An aspartate on a loop, flanked by other acidic residues and lying near a helix, marked the binding site on a nucleotidyltransferase family protein from Rhizobium radiobacter. The binder was a nanobody (VHH). All structures and changes in binding described here were computed, and none was measured.

Target sequence: MARRSRLRHLFYGVTKYAVLQEDIMQLTIFQIEAIRGWARHEPLISEVYLFGSRAKGKATEASDTDIALRFTVDNSAVTGVFRLNGERWQNELASLTGLDISLSHLAGKDITPKHEQAVADHGVKLFSRQ

Starting nanobody: QVQLVESGGGLVQAEGSLRLSCLVSGDKFSSSFMGWYRQAPGKQREFVARINVVGNLRYADSVRGRFTISKDNSKKTLYLQMGSLQPEDTAVYYCRLKLLGEYWGQGTQVTVSS

Numbering runs sequentially along each chain, without an antibody scheme. The aspartate, target D100, met the nanobody's F33 in CDR1 and its R50 and N52 in CDR2, while CDR3 lay against the helix. Each step mutated the current lead, initially the starting nanobody.

The first step was S31→F/S32→L in CDR1. S31 had hydrogen-bonded to target E87 on the helix, while S32 had no stable contact. With these mutations, the binder was predicted to rank far below the current lead. No reliable pose emerged, but a greasy side chain may have been a poor partner for the glutamate.

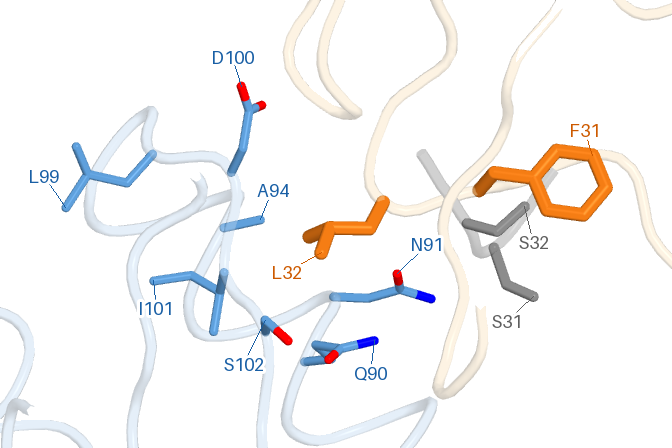
S31→F/S32→L is shown near target Q90, N91 and D100, with old side chains gray, new ones orange and target residues blue. Throughout, dashed lines are the polar contacts of just the one model drawn; the discussion ignores those that don't recur across predictions.

S31→R/L100→V changed the same serine along with a CDR3 leucine that rested on target F82 and G86. When binding was modelled, the variant bound far less strongly than the current lead. Its placement was uncertain. Valine is shorter than leucine and perhaps could not reach that hydrophobic patch, though neither mutation was tested alone.

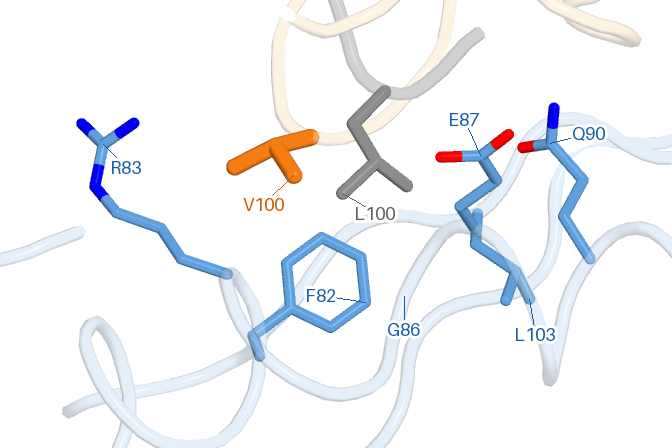
L100→V is shown with target F82, G86, E87 and Q90.

S31→R/F33→H replaced the serine facing target E87 and a CDR1 phenylalanine lying against target D64, D100 and I101. When the pair was introduced, predicted binding improved greatly, and the variant became the current lead. R31 formed a salt bridge with target E87, while H33 stayed against target D100 and hydrogen-bonded to the backbone of target I101. Both plausibly suited this acidic, polar surface. The result also pointed to valine as the likelier problem in the previous step.

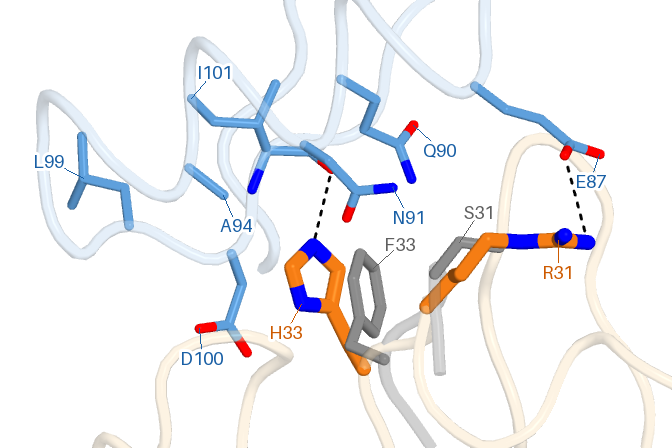
S31→R/F33→H is shown with target E87, D100 and I101.

Next came M34→L/V53→I/R58→A. M34 in CDR1 had no stable contact; in CDR2, V53 grazed target N91 and A94, and R58 formed a salt bridge with target E61. The variant's predicted engagement with the target intensified, and all three mutations were carried forward. I53 now packed against target N91 and A94, so its extra carbon may have filled a gap beside the helix. A58 still touched target E61, and the combination tolerated losing both that salt bridge and R50's contacts with target A62 and S63.

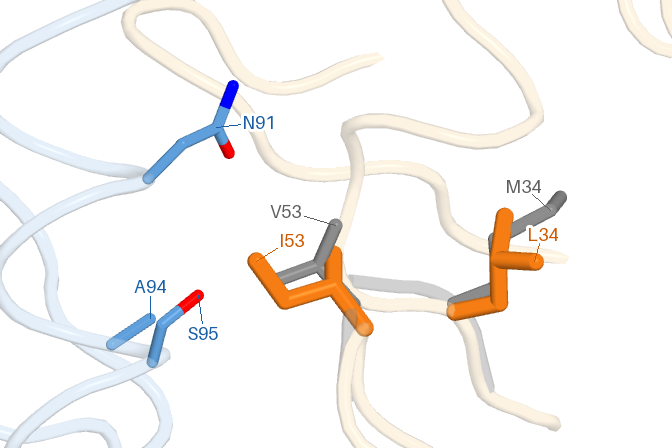
M34→L/V53→I is shown with target N91, A94 and S95.

I53→T/L99→S/L100→V altered that isoleucine and both CDR3 leucines. Binder L99 had touched target E87 and bonded through its backbone to target Q90, while L100 covered target F82, G86, E87 and Q90. The computed effect on binding was strongly unfavorable. No dependable complex was obtained, but smaller or more polar side chains probably stripped away packing along the helix.

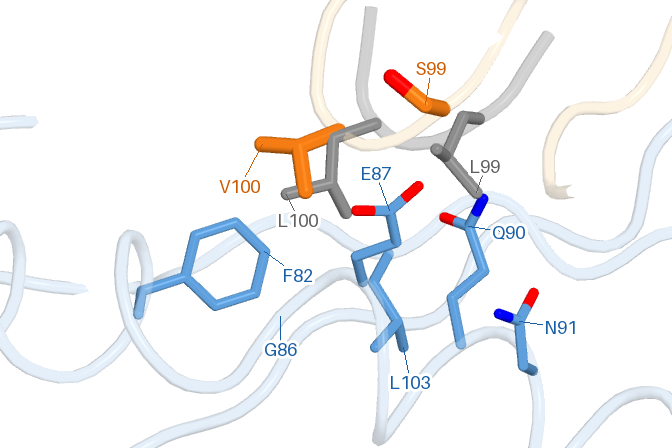
L99→S/L100→V is shown with target F82, G86, E87 and Q90.

Y59→W/G101→N involved a CDR2 tyrosine that only brushed target E61 and a CDR3 glycine without a lasting contact. With this pair, the binder was expected to rank below the current lead. Neither new residue gained a contact, and framework F47 lost one with target E61. The contacts explained little, although replacing a flexible glycine can disturb a loop.

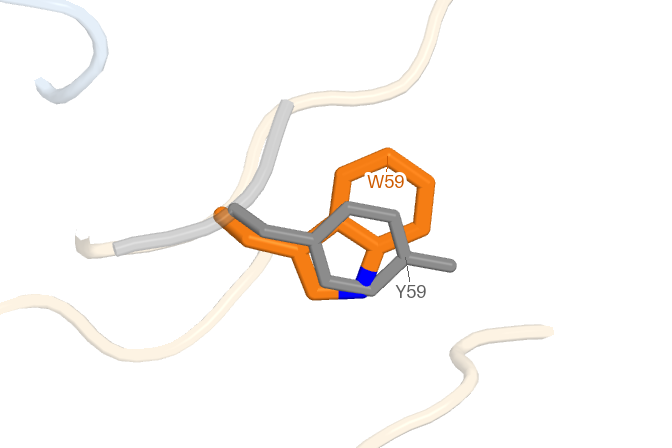
Y59→W is shown with no target residue close enough to draw.

In CDR2, N56→L/A58→N replaced an asparagine bonded to the backbone of target G98 and the alanine beside target E61. This variant was predicted to bind much less strongly than the current lead, and it could not be placed with confidence. A leucine side chain cannot form the asparagine's hydrogen bond, which may have contributed.

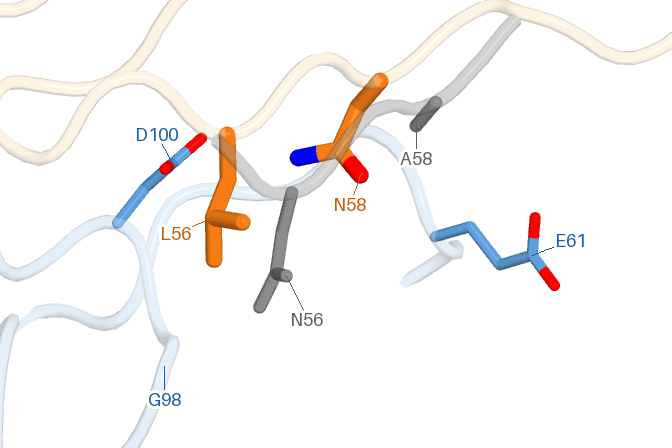
N56→L/A58→N is shown with target E61, G98 and D100.

Y59→F/L100→K changed the tyrosine skimming target E61 and the leucine over target F82 and G86. When these mutations entered the current lead, computed binding declined sharply. The pose was unresolved, but a charge placed on a hydrophobic patch seemed a likelier cause than the loss of a peripheral hydroxyl.

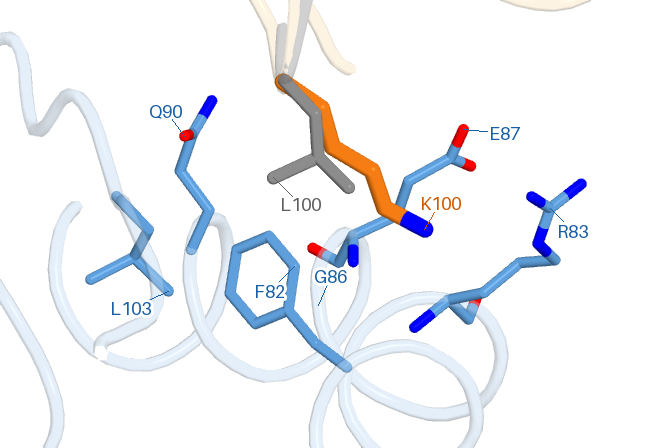
L100→K, laid onto the earlier design's pose, is shown with target F82, R83, G86 and E87.

H33→I/G55→D/G101→R exchanged the histidine at target D100 and I101, plus glycines in CDR2 and CDR3 that had no regular target partner. Predicted engagement faded markedly, leaving no trustworthy pose. Isoleucine could not have kept the histidine's hydrogen bond, although the glycine replacements might also have mattered.

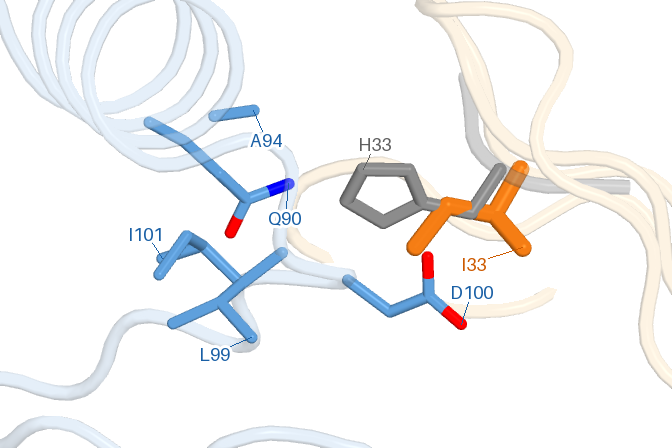
H33→I is shown with target Q90, D100 and I101.

S32→A/H33→M/L99→A changed that histidine again, together with the noncontacting serine and the leucine against target E87. The set was evaluated for binding, and the prediction was strongly unfavorable. M33 still touched target D100 but lacked the bond to target I101. A99 kept its backbone bond to target Q90 but no longer packed against target E87, and L100 lost contact with target Q90. These losses probably added up.

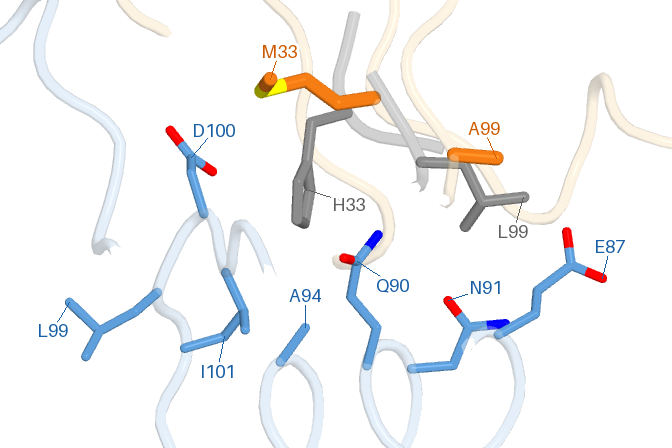
H33→M/L99→A is shown with target E87, Q90, D100 and I101.

G55→D/N56→Q altered neighbors in CDR2, of which only N56 had a steady contact, its bond to the backbone of target G98. In the model, the variant bound far less strongly than the current lead. No clear pose was available to explain this. Glutamine retains the amide but holds it farther out, possibly spoiling the bond's geometry.

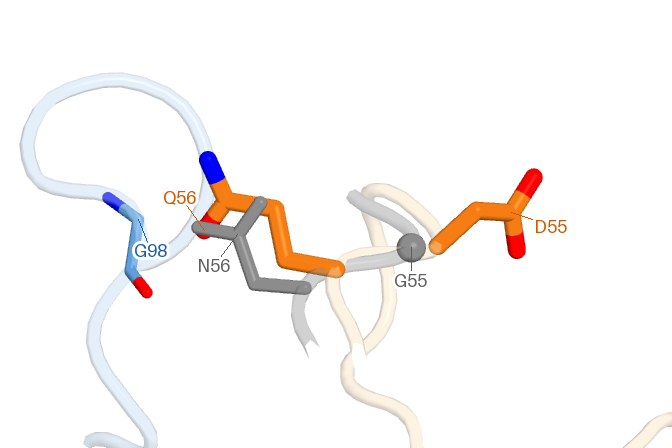
G55→D/N56→Q is shown with target G98.

N52→H/K98→S replaced two hydrogen-bonding residues: N52 had reached target D100 and the backbone of target G98, and K98 in CDR3 had reached target S102. Once the pair was introduced, predicted binding fell steeply. The arrangement was uncertain, but histidine may have fitted the asparagine's space badly, and serine may have been too short to replace lysine.

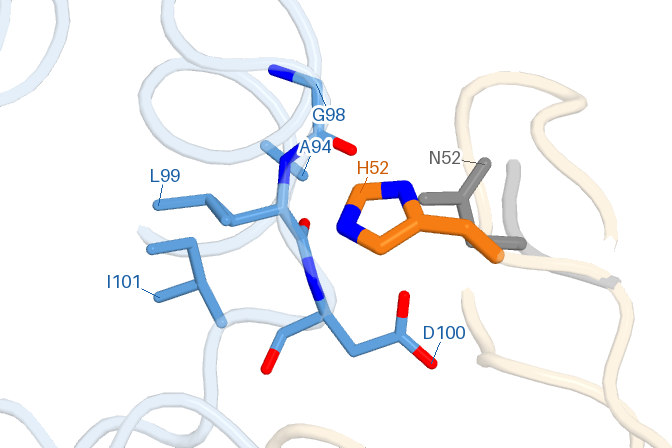
N52→H, laid onto the earlier design's pose, is shown with target G98, D100 and I101.

R50→L/N52→R changed the same asparagine and an arginine that formed a salt bridge with target D100 and bonded to the backbone of target E61. The variant's expected engagement weakened greatly, and no convincing pose was found. Moving the positive charge along CDR2 apparently could not replace the original bonds around the aspartate.

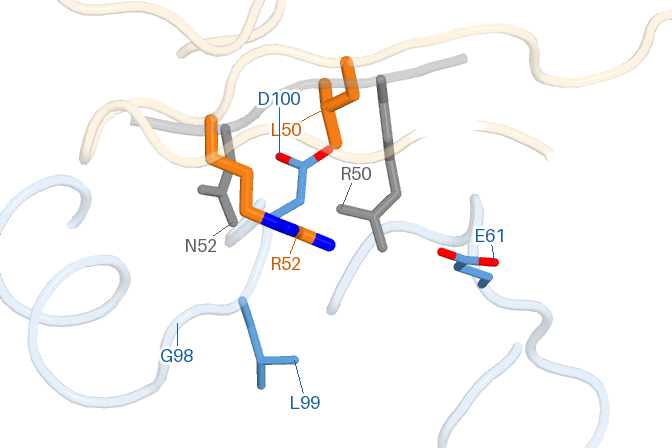
R50→L/N52→R is shown with target E61, G98 and D100.

R31→H/I53→M/K98→Y spanned all three CDRs. R31 had paired with target E87, I53 had lain against target N91 and A94, and K98 had bonded to target S102. The computed verdict on binding was highly unfavorable. H31 touched target N91 but made no salt bridge, M53 kept the same partners, and Y98 retained the hydrogen bond while packing against target Q90 and S102. Losing the charge pair may have outweighed the added packing.

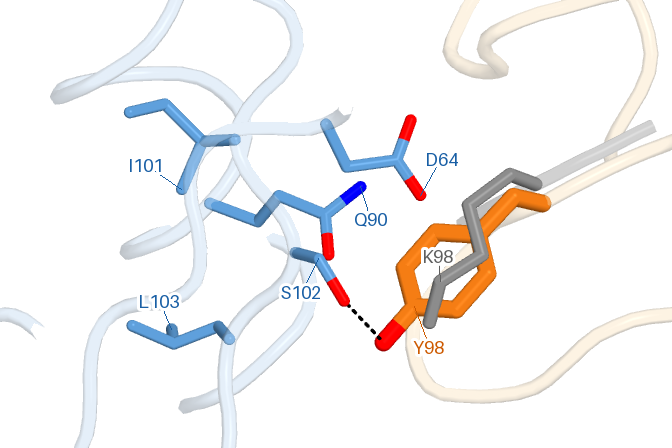
K98→Y is shown with target Q90, S102 and L103.

G55→D/L57→T changed two CDR2 residues with no persistent target contact. With them, the binder was predicted to rank above the current lead, which it replaced. Neither new residue made a steady contact either. N52 gained packing against target D100, and the backbone bond to target Q90 passed from binder L99 to L100. The contacts offered no direct explanation, though loop shape may have shifted. The earlier losses involving D55 thus more plausibly arose from the mutations accompanying it.

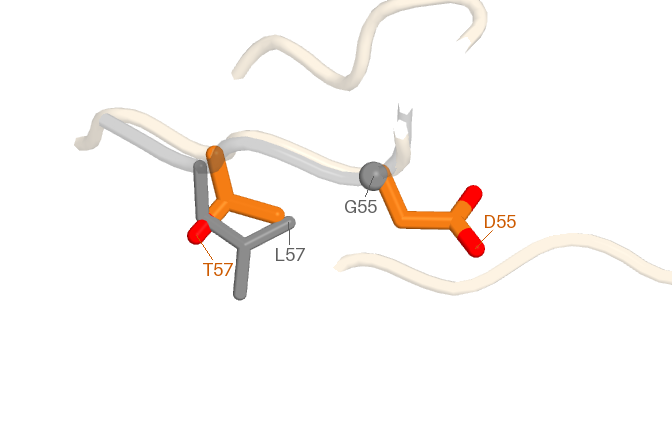
G55→D/L57→T is shown with no target residue close enough to draw.

K28→S/L100→F replaced a CDR1 lysine salt-bridged to target E87 and the leucine seated on target F82, G86, E87 and Q90. The variant was computed to bind far less strongly than the current lead. Without a reliable pose, the lost charge pair and crowding by the larger ring both remained possible causes.

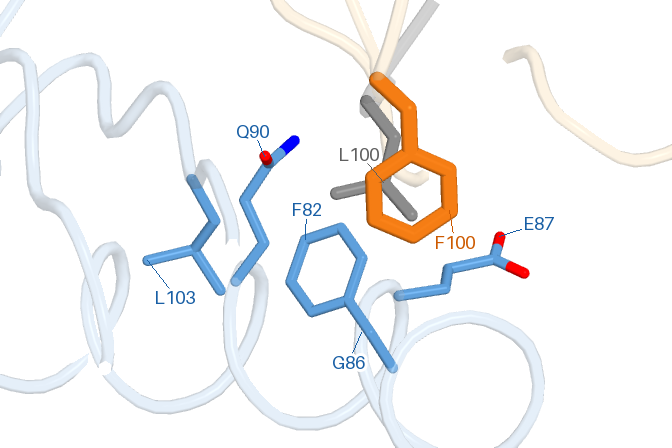
L100→F is shown with target F82, G86, E87 and Q90.

In A58→K/K98→Y/L99→N, the alanine had grazed target E61, the lysine had bonded to target S102, and the leucine had rested on target E87. When the set was introduced, predicted binding dropped sharply, so the current lead stayed. Y98 kept the bond to target S102 and N99 hydrogen-bonded to target E87 and Q90, but K58 sat near the positive target R54, and binder R50 lost its bond to target E61. Charge repulsion may have contributed, as may the removal of lysine or leucine from CDR3.

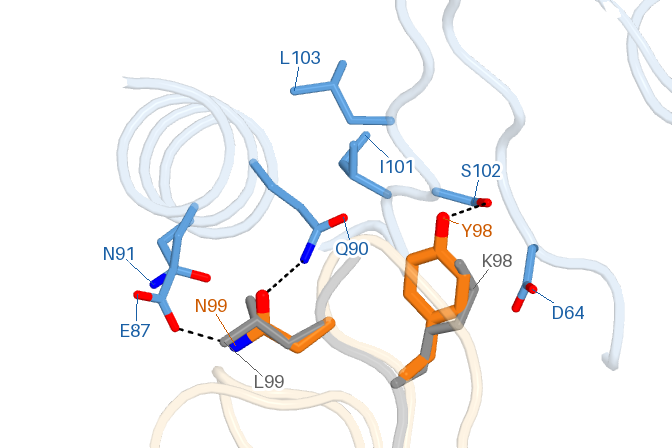
K98→Y/L99→N is shown with target E87, Q90 and S102.

The best design overall carried S31→R/F33→H/M34→L/V53→I/G55→D/L57→T/R58→A. It was predicted to bind far better than the starting nanobody, with a confidently modelled interface.

Final sequence: QVQLVESGGGLVQAEGSLRLSCLVSGDKFSRSHLGWYRQAPGKQREFVARINIVDNTAYADSVRGRFTISKDNSKKTLYLQMGSLQPEDTAVYYCRLKLLGEYWGQGTQVTVSS

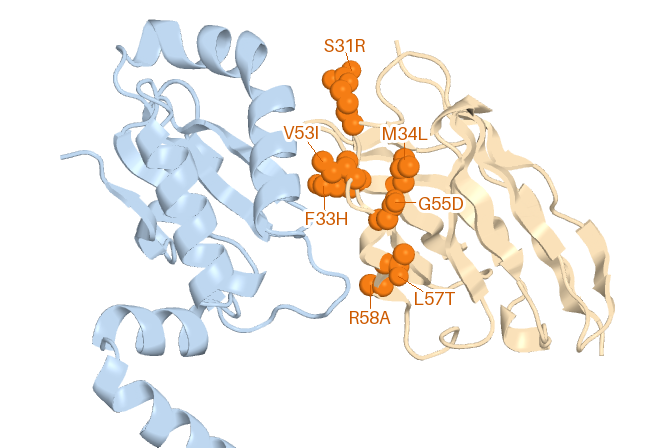
The whole final complex is shown with the target pale blue, the binder pale orange and side chains that differ from the start as orange spheres.

The predictions favored a binder that met this target's acidic residues with positive charges: K28 and R31 at target E87, R50 at target D100, and R96 at target D64. They also favored well-placed hydrogen bonds around the target's D100 loop and the adjoining strand, supplied by binder H33, N52, N56 and K98. Along the target helix, they preferred aliphatic side chains, namely binder I53, V54, L99 and L100. Every variant that replaced L100, H33 or K98 fared much worse, although each carried other mutations too.

The predictions argued against shrinking the CDR3 leucines, making the hydrogen-bonding positions hydrophobic, giving up salt bridges to target E87 or D100, and placing a positive charge near target R54. They left more room for change at binder positions 34, 55 and 57, away from direct contact, and accepted a small, neutral side chain at binder position 58.